# A minibinder against a Hyphomicrobiales response regulator

The binder covers a patch of this Hyphomicrobiales response regulator where the start of a helix meets several loops, mixing hydrophobic side chains with charged groups and exposed backbone. Every structure and binding effect described here is computed, not measured.

Target sequence: MEERPIILVVEVAETIKELIGDALTEGGYQPAIVASVHEAVTLLQSGQANYRALVIDIYPTDSMNGWEAARKARKIAPDLPVLYITAGAGNEWRSQGVPSSVLLQKPFALAQLVTAVSQFLITASAPPRAP

Starting binder, 94 residues: GKVFFYGIDLSDISPKEVNEIISLFSNGEFKEAIKKIMKFVDDSGVKKILKELENEDLEAIKIEERGNFFFLLVRSKDDPDTKYLFEFRLPKSQ

Modelled complex:
């Protein structure tokens, strides 16, 4: 009954991992942060944890395409909410993002990431957490 | 604490100019680094925050280089609960 929702995060930069991890923890979530799409897919395929959302930091020149990562994740967990973070324009998200995903374009406040994750859990699965 | 994420694209700037900017940040010479960056930034939101920070007493909390990116986490000594993460996209190495 006191299990914190687990949020899977794909992020390679140590500084960003730390900041996102702290923010999600403060927001009442359990972050599971991995440095690669492969690790994220492996965790999802294992079935050992119930991930409530996927957060992916997009690197436009990265050899690992974050858009493809979310598509792979949705093949494993079709209803998994997805939040993309990008420094680029939103045009690529319109054509490449998985259905019903959300985009945060830099600049943004880290609190907006936590709010977006909270919104997924309200709309996707409305289990009330009454105080 | 508040944390704001900014992305700054320096991929089209000469490697020499980029190296000078990175060196200034790494040595804590933030005012000089910001002045150099301002010449290459067109985004009005990024210009606004850089102008606001130009005259603040900043300290680097963390510096990280990864691939063609440079990450700089800073805070104002006068408002230590607010932090700024700058992600600089650098020219690709050959």

The binder presents four strands. On the first, V3 and F5 form backbone hydrogen bonds with target L110 and F108, respectively. The other three reach across the helix around target T15, I16 and L19 and toward the nearby loops.

## 1. F4Y

Predicted binding is essentially unaffected by F4Y. Either ring on the first strand rests against target A109, and the added hydroxyl finds no partner. The starting sequence remains the working design.

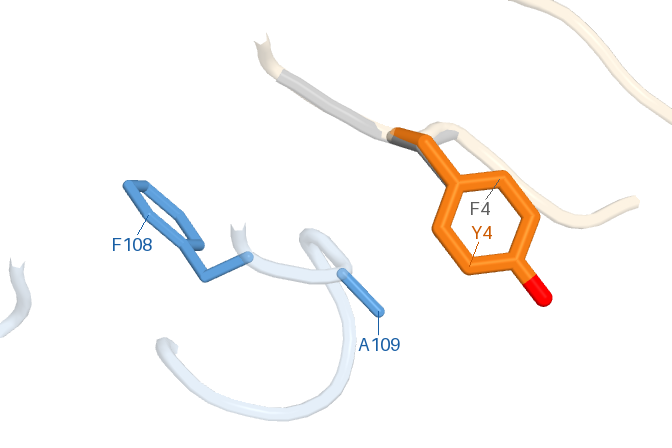
F4Y beside target F108 and A109, with the old side chain gray, the new one orange and target residues blue. Only one of the repeated predictions is pictured each time, with dashes for its possible hydrogen bonds; the text follows the consensus of the predictions, so the two can differ.

## 2. F5W/R66H/F71Y

The computed verdict on F5W/R66H/F71Y is that it stabilizes binding. W5 keeps the backbone pairing and packing of F5 while also reaching target I20, D57 and I85. H66 still touches target V12 but loses the hydrogen bond to its backbone, and Y71 covers target A13 and I16 as F71 did.

Fuller packing by the larger indole is a plausible cause, although the substitutions are not tested separately. All three enter the working design.

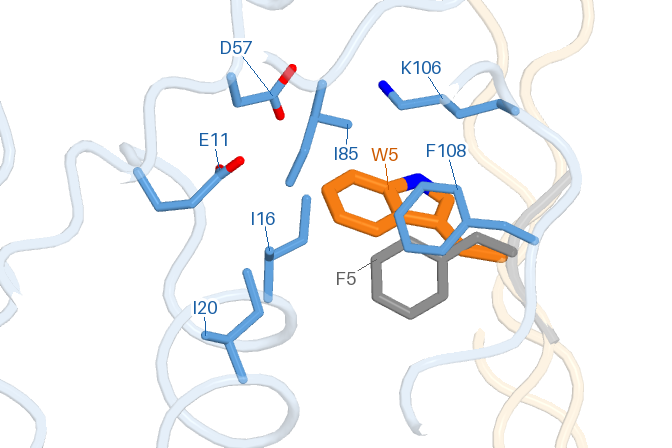
F5W among target I16, I20, D57, I85, K106 and F108.

## 3. E64V/E87R

In silico, the affinity of E64V/E87R falls far below that of the working design. No reliable pose emerges, so I can only reason from the old contacts.

On the second strand, E64 hydrogen bonds to target T15 and to the backbone of target E14 and T15, capping the helix as valine cannot. On the fourth, E87 forms a salt bridge with target K106, which arginine could repel even while easing repulsion from target D57. Neither substitution is kept.

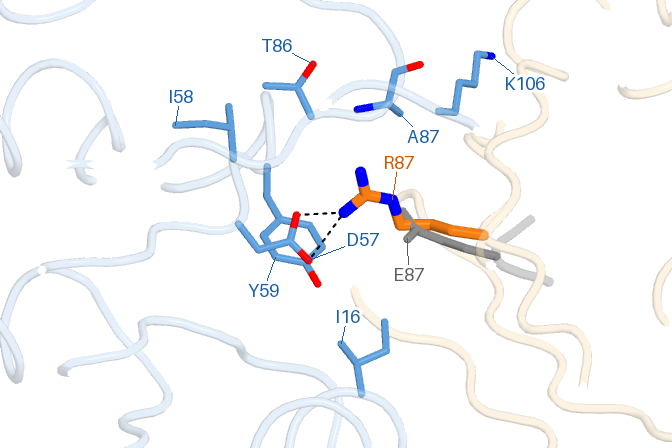
E87R near target D57, Y59 and K106.

## 4. Y6R/F69W

After Y6R/F69W, the predicted affinity is lower. R6 still lies against target P107, and W69 on the third strand still meets target Y59 and P60. The unchanged partners leave the loss unexplained, and the pair is dropped.

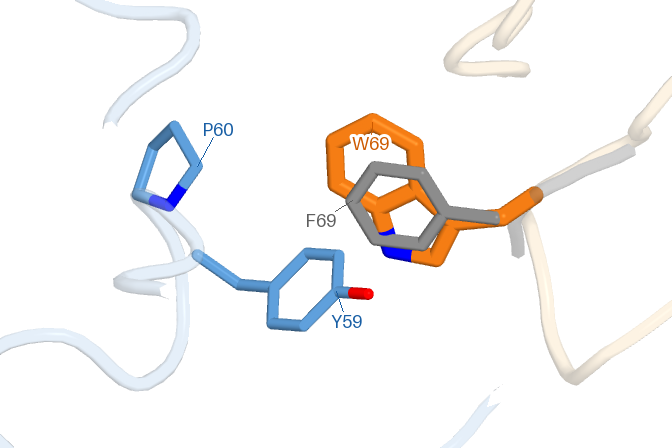
F69W alongside target Y59 and P60.

## 5. L73Y/L85Q/E87M

Once L73Y/L85Q/E87M is introduced, the modelled interaction weakens sharply, and the binder cannot be placed with confidence. In the working design, L73 and L85 sit on the third and fourth strands and together cover target T15, I16 and L19. Added bulk and polarity may disturb that packing, while methionine cannot keep the salt bridge to target K106. The variant is discarded.

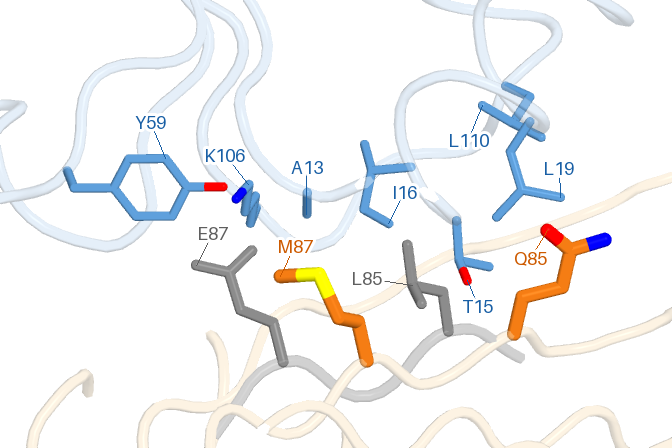
E87M and L85Q with target I16, L19 and K106.

## 6. L85Y/K92G

Next to the working design, L85Y/K92G is expected to bind about equally well. Y85 retains target I16 and L19 and adds target T15, but F69 loses target P60 and Y71 loses target I16, perhaps offsetting the gain. Binder loop position 92 has no persistent contact either way. The working design stands.

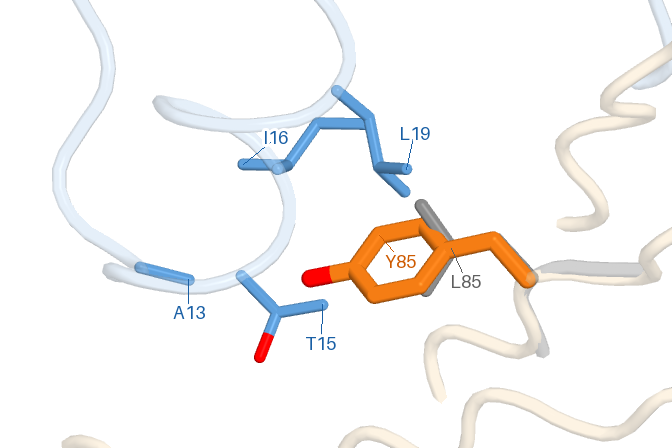
L85Y by target A13, T15, I16 and L19.

## 7. G45E

With G45E, predicted binding is enhanced. The glycine, in the binder's third helix, has no lasting contact, whereas glutamate reaches target P107. No salt bridge appears, so I suspect the benefit comes from extra packing against the proline ring. E45 is carried forward.

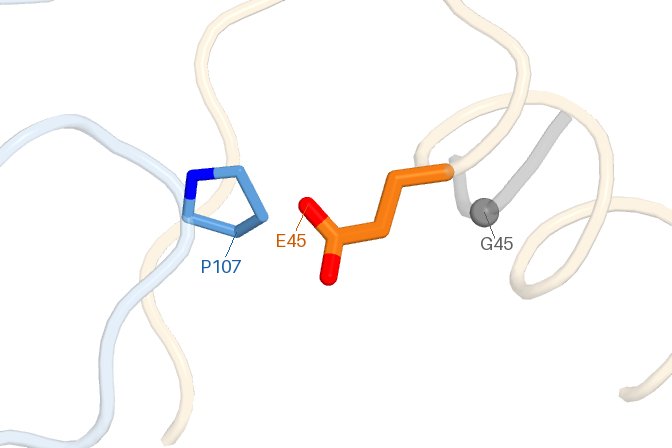
G45E near target P107, with the old binder superimposed on the new pose.

## 8. W5Q/E64W/Y71L

W5Q/E64W/Y71L is computed to be strongly destabilizing for binding, and yields no trustworthy pose. It removes the indole lying among target I16, I20, I85 and F108, the carboxylate capping the helix, and the ring over target A13 and I16. Any of these losses could matter, and none of the substitutions is retained.

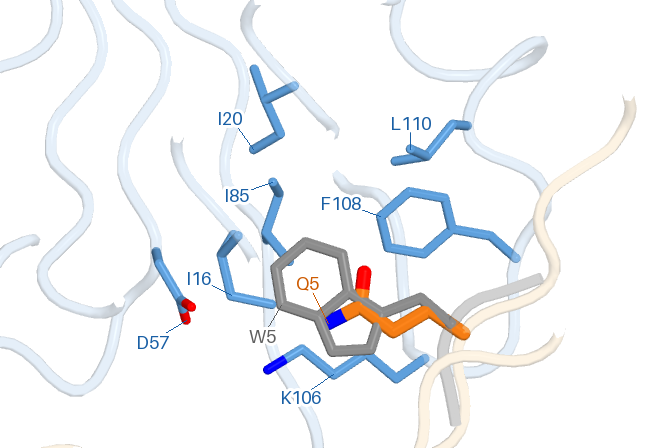
W5Q amid target I16, I20, I85 and F108, with the variant superimposed on the earlier design's pose.

## 9. E64R/L73K

The calculated affinity of E64R/L73K declines steeply relative to the working design. R64 loses the capping hydrogen bonds and only grazes target T15, while K73 scarcely reaches target L19, where leucine packed. Positive charge probably suits neither a helix's amino end nor a hydrophobic neighbour.

New contacts from W5, H66 and Y71 to target L19, A13 and T15, respectively, do not compensate, and the variant is set aside.

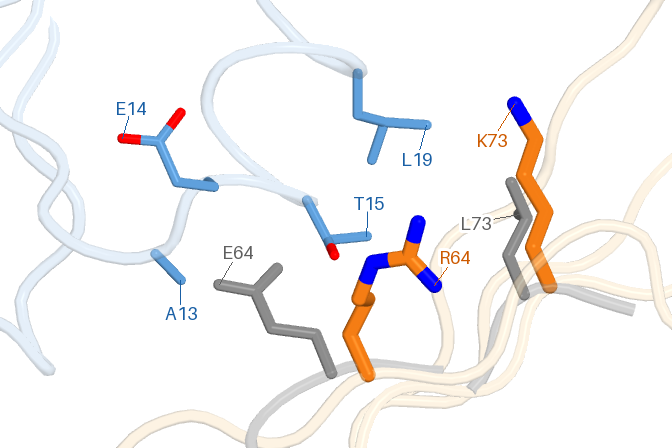
E64R/L73K facing target A13, E14, T15 and L19.

## 10. W5Y/I13V/I61V

After W5Y/I13V/I61V, the expected affinity is about the same. Y5 gives up target I20 and I85 but hydrogen bonds to target D57 and K106, which looks like an even trade of packing for polar contacts. Binder positions 13 and 61 make no steady contact before or after. The working design is unchanged.

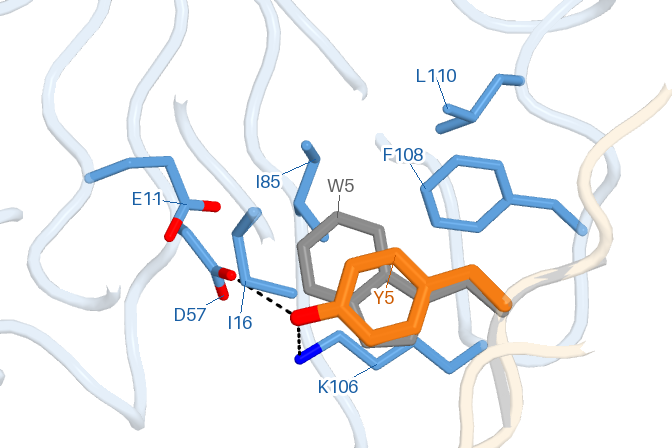
W5Y surrounded by target I16, D57, I85, K106 and F108.

## 11. K62S

Once K62S is introduced, the predicted interaction persists much as before. This second-strand position exchanges packing on target T15 and a salt bridge with target E18 for a hydrogen bond to that threonine. The bridge therefore seems replaceable, though K62 stays.

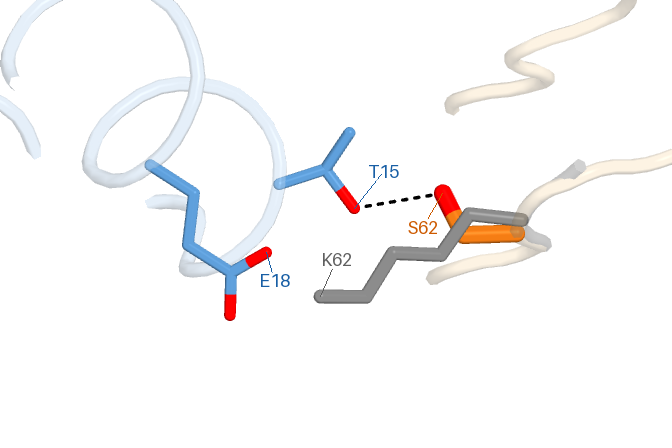
K62S next to target T15 and E18.

## 12. V3L/E64Y

Compared with the working design, V3L/E64Y is predicted to bind far worse. L3 preserves the backbone pairing and the packing against target L19 and L110. Y64 leans on target A13 and T15 without the capping hydrogen bonds, and E45 loses target P107. The missing cap is my main suspect, but the extra bulk of L3 may contribute. Both are dropped.

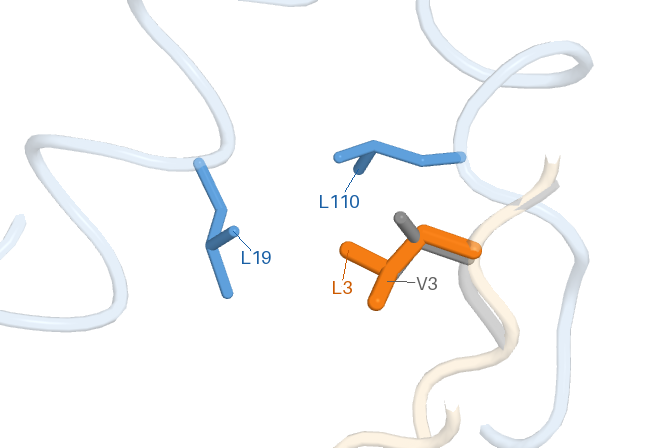
V3L beside target L19 and L110.

## 13. G7A/F69Y

Modelled binding is enhanced by G7A/F69Y. Marginal contacts become proper packing: A7 on the first strand meets target K106, and Y69 settles against target Y59. The added methyl may fill a small gap and the aromatic rings may fit more closely, but their shares cannot be separated. Both join the working design.

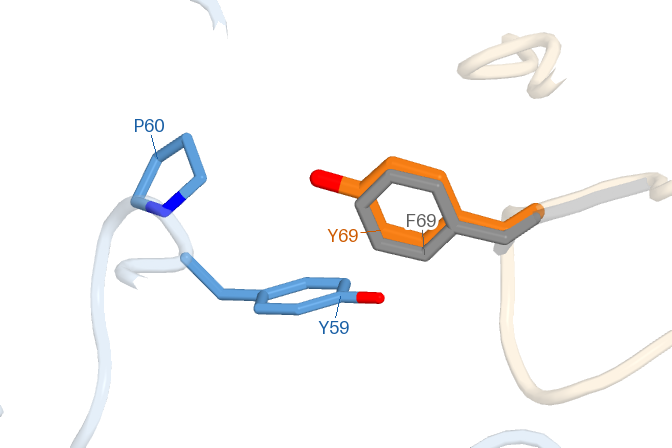
F69Y with target Y59 and P60.

## 14. A7S

The prediction for A7S is neutral for binding. Serine sits against target K106 as alanine does and gains no hydrogen bond, suggesting that either small side chain serves. A7 is retained.

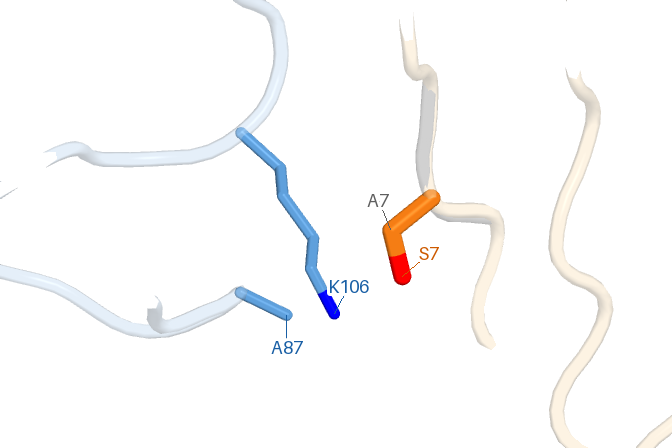
A7S near target A87 and K106.

## 15. V3L/Y71E/R89Q

In silico, V3L/Y71E/R89Q has much lower affinity than the working design. L3 again keeps valine's contacts. On the third strand, Y71 covers target A13 and I16 and by now hydrogen bonds to target Y59, whereas E71 only brushes them. On the fourth, Q89 loosens the contact R89 has with target P60.

H66 gains target A13 and Y59, and E87 hydrogen bonds to the latter, without rescuing the variant. Replacing a ring with a charge over hydrophobic surface is a likely cost. Nothing is carried forward.

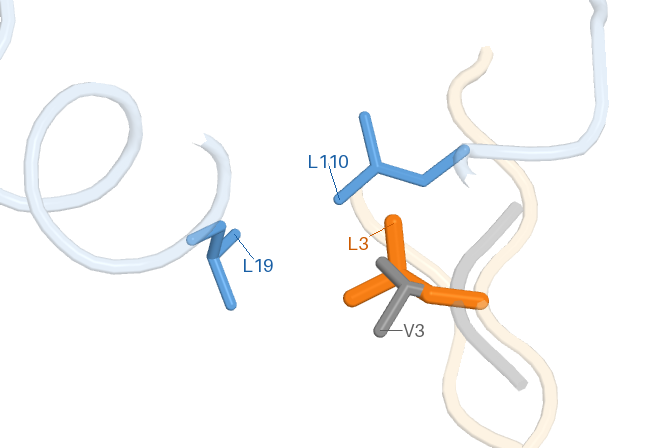
V3L in this variant, with target L19 and L110.

## 16. E64L

After E64L, the computed affinity is lower. Leucine only skims target E14 and T15, and its side chain cannot accept their hydrogen bonds. This substitution isolates the position and supports the inference that the cap matters. E64 stays.

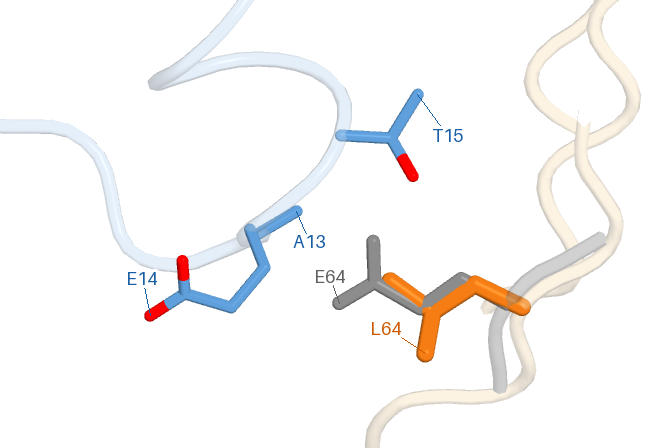
E64L at target A13, E14 and T15.

## What this target wants

The best design is variant 13, which carries F5W/G7A/G45E/R66H/F69Y/F71Y. It is predicted to bind far better than the starting binder, with a confidently modelled interface.

Final sequence: GKVFWYAIDLSDISPKEVNEIISLFSNGEFKEAIKKIMKFVDDSEVKKILKELENEDLEAIKIEEHGNYFYLLVRSKDDPDTKYLFEFRLPKSQ

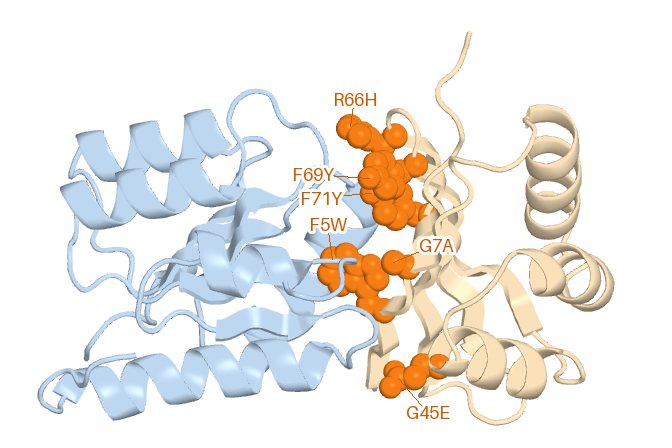
The final complex, with the target pale blue, the binder pale orange and side chains that differ from the start as orange spheres.

The predictions favor a first strand paired with the backbone of target F108 and L110, carrying a large aromatic at binder position 5, where tyrosine appears to do about as well as tryptophan. They also favor glutamate at binder position 64 to cap the target helix, and at 45 to reach target P107.

On evidence from combined substitutions, they favor alanine or serine at binder position 7, tyrosines at 69 and 71, hydrophobic packing from 73 and 85 onto target L19, and E87 opposite target K106. Binder positions 4 and 62 allow some latitude.

Above all, the predictions argue against replacing binder E64, since every variant lacking it fares worse. They also disfavor variants that put charged or amide side chains where the binder covers target I16 and L19.